Q: The target is 50S ribosomal protein L29: MQIKTNELIEILKNSRTHSLERIKALEINLFKYKQLNTKPPQQLTERIAKHKKKIKTIITLEDELKQSNQENWKF

The starting design is an antibody Fv, numbered sequentially along each chain: VH: EVTLKESGPALVKPTQTLTLTCTFSGFFLFFFIIGVGWIRQPPGKALEWLANIYWDDDKLYNPSLKNRLTISKDTSKNQVVLTMTNMDPVDTATYYCARVYFSRLDVWGQGTMVTVSS VL: DIQMTQSPSSLSASVGDRVTITCLASEDIRSWLAWYQQKPGKAPKLLIYAASKLQSGVPSRFSGSGSGTDYTLTISSLQPEDFATYYCQQSFDEILTFGGGTKVEIK

Predicted starting complex, target first:
Amino acid sequence: MQIKTNELIEILKNSRTHSLERIKALEINLFKYKQLNTKPPQQLTERIAKHKKKIKTIITLEDELKQSNQENWKF
Amino acid sequence: EVTLKESGPALVKPTQTLTLTCTFSGFFLFFFIIGVGWIRQPPGKALEWLANIYWDDDKLYNPSLKNRLTISKDTSKNQVVLTMTNMDPVDTATYYCARVYFSRLDVWGQGTMVTVSS
Amino acid sequence: DIQMTQSPSSLSASVGDRVTITCLASEDIRSWLAWYQQKPGKAPKLLIYAASKLQSGVPSRFSGSGSGTDYTLTISSLQPEDFATYYCQQSFDEILTFGGGTKVEIK
């Protein structure tokens, strides 16, 4: 599969935006557990941490792609 | 050329554990962008997603089945393995593996029929 | 969990007709929606991703539209090879949820 650099940048931007919205939704759920004084599922906190890590990775990739001369990427 | 192929038993008895292997070629798992997923389809019924796995070992399961499912990978063999416990006749379906690309399924295997009966 | 309601469950149409299939999500899925075509005895094939983007190799008579909770697949001029079942699939909450499918039959 080949993807143009500008298409990959757009895909990464959309993925970053998605991860931000997911963090917001997941943090609302986490807050509900705090209000009920109950322990949140471990999967919930792990998911938030995963999205934060994805966002950092995406930002790095976006910066590198914006500086790249390569027109196409093969996956 | 991107290809995926499902392998495993065609017949499983109730309560047994199903193990399915997806062997793929022409691509690699890549961060959280490119992964492999499993989908099933009972005869005459809708598609049902089971699980995804990515290169970073991120795993996502259908919430209604998560207690029965385990997904794993062996990247040296280009294989992804799905295990489903406590099989029941209602689990009779065609099981597909597919390449996951940004949470969409862009290349599918041919599928393998699994029948669960006594 | 996000639920996808697909309508109609089946339809009959003539070659050349404009066909419209609808998916409703139980909550906003931010256009994280794909459409698939499945012919009898075959694996599904991706048609549309990101609600409106055409997958490579898919004929231009297929188009997707919508936002929020309401999404539509349109076939502008139905062809004989378009006899199939169509599925929508959301991925906003990172799990994949399919609609119930729409069987398109040629009159």
């Amino acid at each position: 599969m080949q993807i143009k650099t500008n298409e990959l940048i757009e895909i990464l931007k959309n993925s970053r935006t998605h991860s931000l919205e997911r963090i917001k939704a997941l943090e609302i759920n986490l807050f509900k557990y705090k209000q009920l004084n109950t322990k949140p599922p471990q999967q919930l906190t792990e998911r938030i941490a995963k999205h934060k890590k994805k966002i950092k990775t995406i930002i790095t990739l976006e910066d590198e792609l914006k500086q790249s001369n390569q027109e196409n990427w093969k996956f | 050329e991107v290809t995926l192929k499902e392998s495993g038993p065609a017949l499983v008895k109730p309560t047994q554990t199903l193990t399915l292997t997806c062997t793929f070629s022409g691509f690699f798992l890549f961060f959280f962008i490119i992964g492999v997923g499993w989908i099933r389809q009972p005869p005459g019924k809708a598609l049902e997603w089971l699980a995804n796995i990515y290169w970073d070992d991120d795993k996502l399961y259908n919430p209604s089945l998560k207690n029965r499912l385990t997904i794993s990978k062996d990247t040296s063999k280009n294989q992804v393995v799905l295990t489903m416990t406590n099989m029941d006749p209602v689990d009779t379906a065609t099981y597909y593996c597919a390449r996951v690309y940004f949470s969409r399924l862009d290349v599918w295997g041919q599928g393998t029929m699994v029948t669960v009966s006594s | 969990d996000i639920q996808m309601t697909q309508s109609p469950s089946s339809l009959s149409a003539s070659v050349g007709d404009r066909v419209t299939i609808t998916c409703l999500a139980s909550e906003d899925i931010r256009s994280w929606l794909a459409w698939y075509q499945q012919k009898p005895g075959k694996a599904p094939k991706l048609l549309i991703y990101a609600a409106s983007k055409l997958q490579s190799g898919v004929p231009s008579r297929f188009s997707g539209s919508g936002s929020g909770t309401d999404y539509t697949l349109t076939i502008s001029s139905l062809q004989p090879e378009d006899f199939a079942t169509y599925y929508c699939q959301q991925s906003f909450d990172e799990i994949l949820t399919f609609g119930g499918g729409t069987k398109v039959e040629i009159k």

How does it sit?

A: All structures and binding effects here are computed, not measured. VH F31 and F32 lie against the target helix around T57, VH F102 meets target I11 and S15, and VL W32 and F92 touch target H18. VH D58, VL R30 and VL E94 form salt bridges.

Q: VH D58 touches target K50 and pairs with K54. Is the variant with D to N at position 58 worse at binding than the start?

A: Yes, it is predicted to be worse. Its contacts are uncertain, but asparagine keeps the size without the charge, suggesting the salt bridge matters.

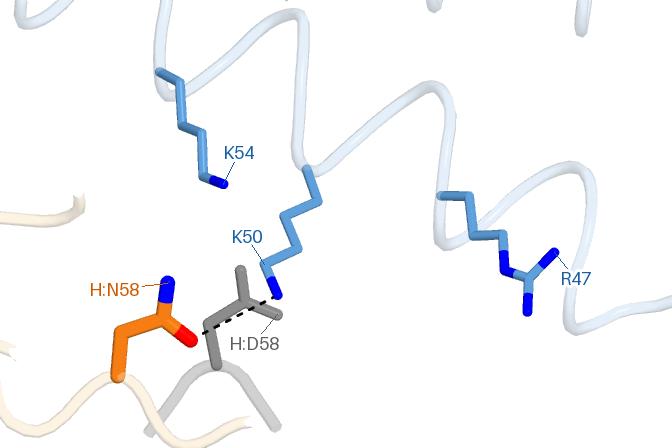
VH D to N at position 58, old side chain gray and new orange, with target R47, K50 and K54 in blue. In every panel, a dashed line is a polar contact in that particular model; the description keeps to bonds found in a majority of the models.

Q: VL E94 pairs with target R22 and R47 and hydrogen bonds to H51. Does E to K at position 94 improve binding?

A: No, predicted binding declines. The pose is unresolved, but lysine plausibly repels both arginines.

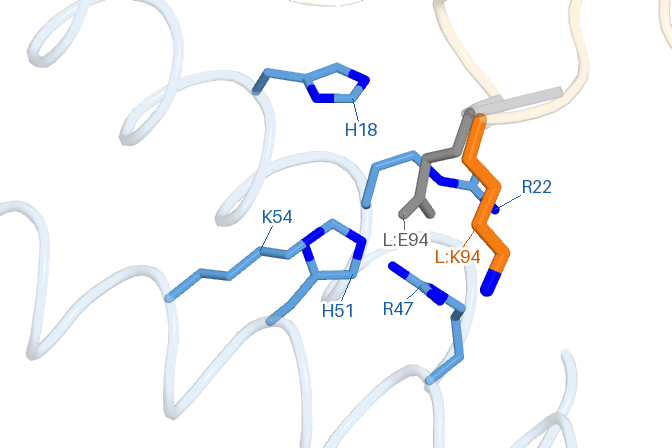
VL E to K at position 94, overlaid on the earlier pose, with target R22, R47 and H51.

Q: In VH, F32 touches target K54, T57 and I58, D58 pairs with target K54, and Y101 meets target M1. Is a variant combining F to Y at position 32, D to Y at 58 and Y to F at 101 likely to gain or lose affinity?

A: It is expected to lose affinity. Removing the acid may contribute, but without a reliable pose the cause stays open.

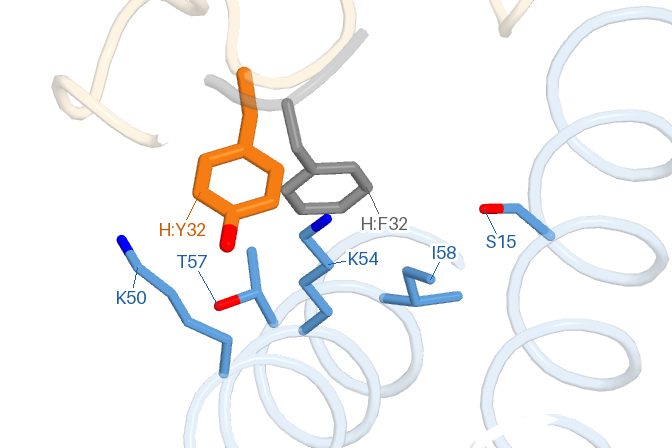
VH F to Y at position 32, overlaid on the earlier pose, with target K54, T57 and I58.

Q: VH L60 and VL K53 lack steady contacts, while VL F92 touches target H18, E21 and R22. Is binding worse with L to F at VH position 60, K to Y at VL 53 and F to Y at VL 92?

A: No, the predictions are comparable, so the start stays. The new contacts are unclear, though tyrosine at VL 92 preserves an aromatic ring.

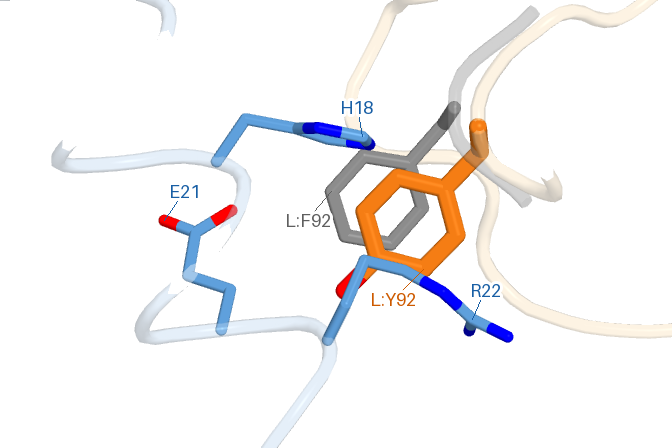
VL F to Y at position 92, with target H18, E21 and R22.

Q: Does E to Q at VL position 94, facing target R22, R47 and H51, improve binding?

A: No, modelled binding declines. Its placement is uncertain, but glutamine can still hydrogen bond, so the missing negative charge is the likely cause.

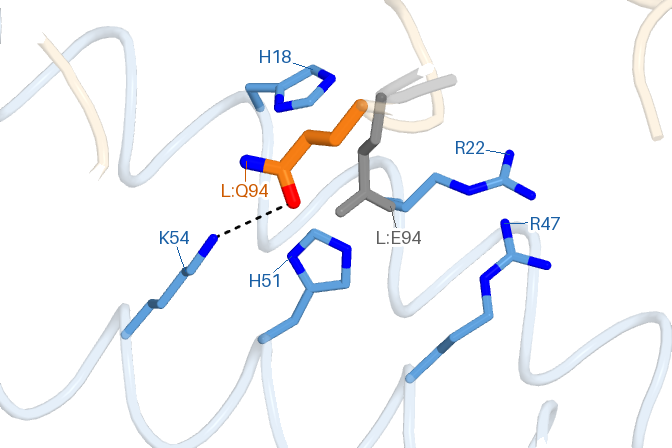
VL E to Q at position 94, with target R22, R47 and H51.

Q: VH Y101 rests against target M1. Is Y to L at position 101 likely to gain or lose affinity?

A: A gain is predicted, making this the best design so far. Leucine has no lasting target contact, but VH F31 reaches target F75, VH F102 reaches target H18, and VL W32 hydrogen bonds to target E21. VL F92 loses its packing with target H18 while keeping its backbone hydrogen bond. The smaller residue may let neighboring loops settle better.

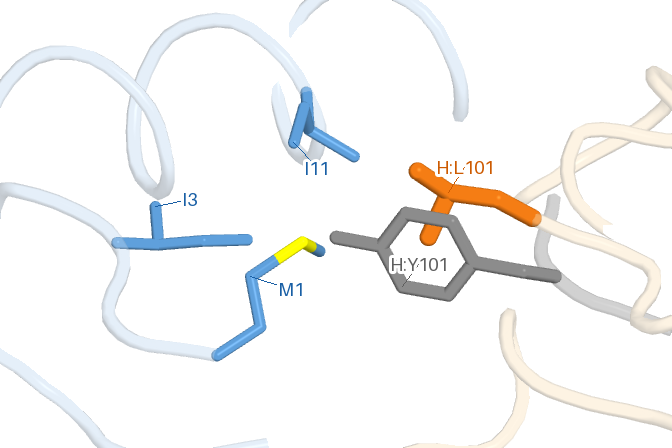
VH Y to L at position 101, with target M1, I3 and I11.

Q: Now VH F31 touches target L8, L61 and F75, VH D58 pairs with target R47, and VL F92 lies against target E21, R22 and A25. Is binding worse with F to Y at VH position 31, D to I at VH 58 and F to I at VL 92?

A: Yes, far worse in the prediction, with no dependable pose. A lost salt bridge, a hydroxyl in a hydrophobic patch and a missing ring could each contribute.

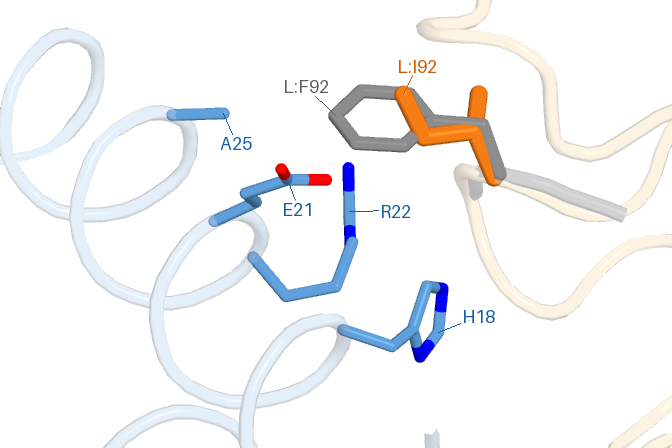
VL F to I at position 92, overlaid on the earlier pose, with target H18, E21, R22 and A25.

Q: VH S103 has no stable target contact. Does S to D at position 103 improve on the best design so far?

A: Yes, predicted binding improves greatly, and the mutation is kept. Aspartate makes no stable contact either, although VH F32 gains target L61 and VL K53 hydrogen bonds to target N14. An effect on loop shape or overall charge is possible, but the contacts do not explain so large a gain.

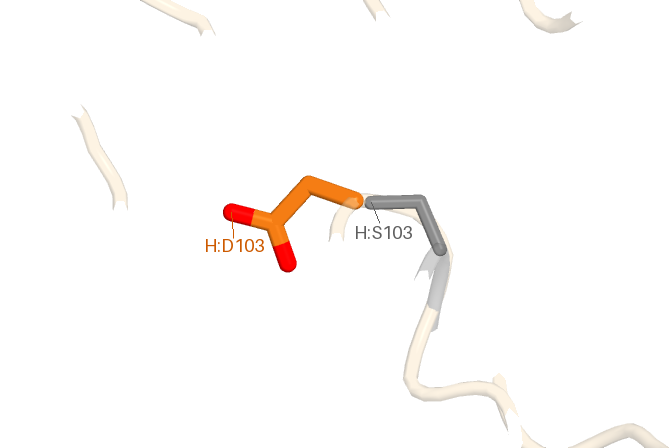
VH S to D at position 103, with no target residue close enough to draw.

Q: VH D58 pairs with target R47, which VH L60 grazes, and VL W32 contacts target N14, T17, H18 and E21. Is affinity likely to rise or fall with D to L at VH position 58, L to F at VH 60 and W to L at VL 32?

A: It is predicted to fall sharply. The geometry is uncertain, but leucine can replace neither the acid's charge nor tryptophan's broad, hydrogen-bonding ring. No single mutation can be blamed.

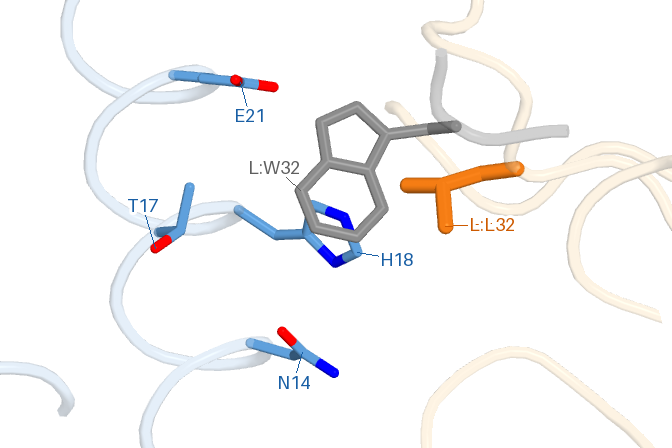
VL W to L at position 32, with target N14, T17, H18 and E21.

Q: In VH, I34 now lacks steady contact, R99 touches target M1, and F102 meets target N14, S15 and H18. Is binding worse with I to L at position 34, R to W at 99 and F to H at 102?

A: No, it is predicted to be better, and all three carry forward. VH H102 hydrogen bonds to target S15 and H18, plausibly suiting that polar patch. VH L34 brushes target I11, while VH W99 has no persistent contact. VH F27 gains target M1, and VH F32 and I33 gain target L12, though VL K53 and F92 lose some contacts. This variant alone cannot divide the credit.

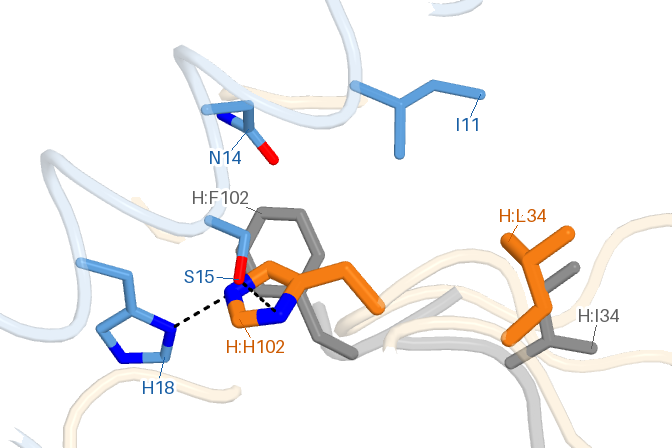
VH F to H at position 102 and I to L at 34, with target I11, N14, S15 and H18.

Q: VH L29 touches target L8 and F75, VH F32 spans target L12, K54, T57, I58 and L61, and the VL F92 backbone bonds to target H18. Does binding improve with L to Y at VH position 29, F to W at VH 32 and F to E at VL 92?

A: No, computed binding is on a par, and none is kept. VH Y29 only skims target W73, and VH W32 retains just target T57 and L61. VL E92 keeps the backbone bond and adds a salt bridge to target R22, perhaps offsetting the lost packing.

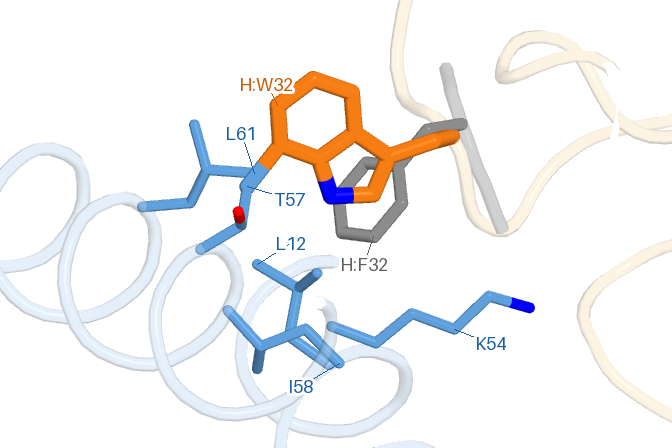
VH F to W at position 32, with target L12, K54, T57, I58 and L61.

Q: VH F28 grazes target F75. Is F to P at position 28 likely to gain or lose affinity?

A: Likely neither; predicted affinity holds, and the mutation is not adopted. Proline rests against target F75 and the pose shifts. VH F32 trades target T57 and I58 for F75, VH W55 meets target T57, and VH D56 pairs with target K50, so gains and losses may cancel.

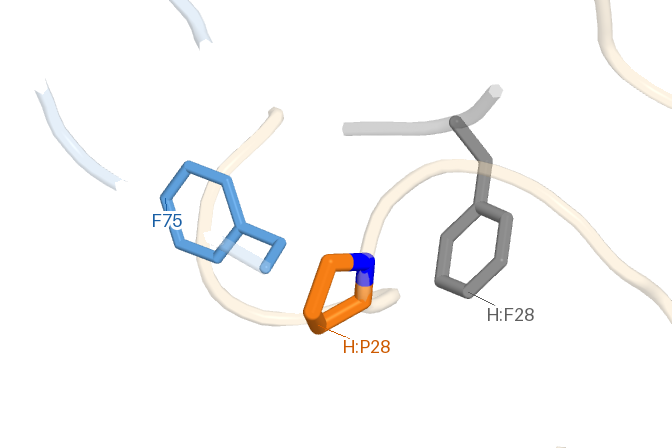
VH F to P at position 28 beside target F75, with the old binder overlaid on the new pose.

Q: VH W99 makes no steady target contact. Is the reversion, W to R at position 99, worse than the best design so far?

A: Yes, predicted binding is worse. Arginine regains target M1, but VH F27 loses it, and VH I33 loses target L12 and S15. Despite some new contacts elsewhere, this suggests tryptophan helps indirectly, perhaps by supporting the first VH binding loop.

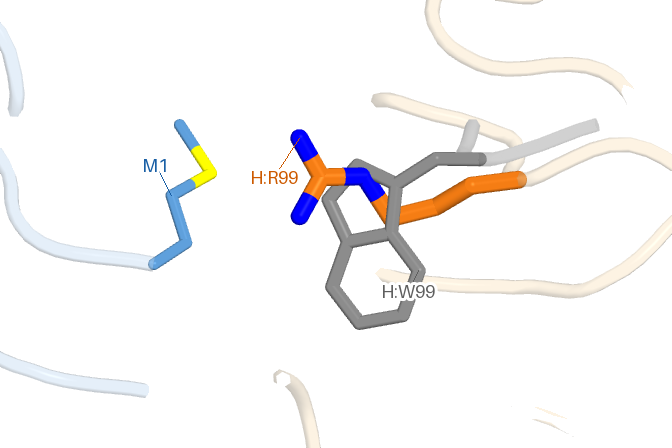
VH W to R at position 99, with target M1.

Q: VL K53 now pairs with target E10. Does K to S at position 53 improve binding?

A: No, modelled binding is on a par, so lysine stays. Serine loses the salt bridge, which apparently contributes little.

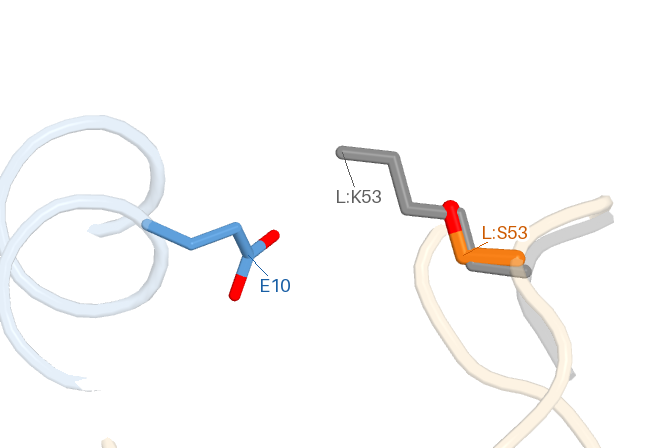
VL K to S at position 53, with target E10.

Q: VL E94 still engages target R22, R47 and H51. Is E to G at position 94 likely to gain or lose affinity?

A: A large loss is predicted. Glycine only brushes target R22, and the links from VH R104 to target N14 and VL R30 to target E21 also disappear. The glutamate probably anchors the wider interface.

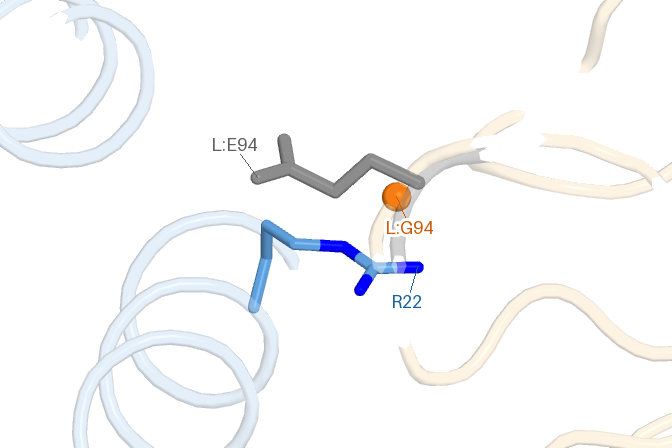
VL E to G at position 94 beside target R22, with the old binder overlaid on the new pose.

Q: Which design is best overall?

A: The one with VH L34, W99, L101, H102 and D103 and an unchanged VL. It is predicted to bind far better than the start, with moderate confidence in its interface: VH: EVTLKESGPALVKPTQTLTLTCTFSGFFLFFFILGVGWIRQPPGKALEWLANIYWDDDKLYNPSLKNRLTISKDTSKNQVVLTMTNMDPVDTATYYCAWVLHDRLDVWGQGTMVTVSS VL: DIQMTQSPSSLSASVGDRVTITCLASEDIRSWLAWYQQKPGKAPKLLIYAASKLQSGVPSRFSGSGSGTDYTLTISSLQPEDFATYYCQQSFDEILTFGGGTKVEIK

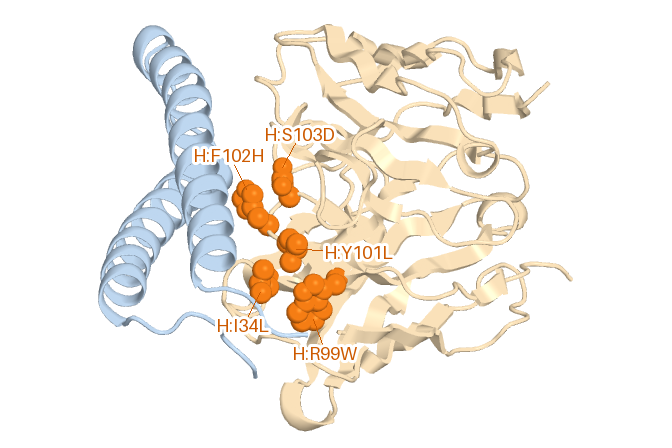
The final complex, target pale blue and binder pale orange, with mutated side chains as orange spheres.

Q: What does this target want from a binder?

A: The predictions favor acids facing its basic residues: glutamate at VL 94 for target R22 and R47, and aspartate at VH 58 for target R47 and K50. They favor hydrophobic side chains at VH 27, 29 and 31 to 33, covering target M1, L8, L12, L61 and F75. Around target H18, the best model uses hydrogen-bonding rings, VH H102 and VL W32. VH W99, L101 and D103 appear to help without steady contact. Above all, the predictions argue against removing or reversing the charge at VL 94, neutralizing VH 58, or restoring arginine at VH 99.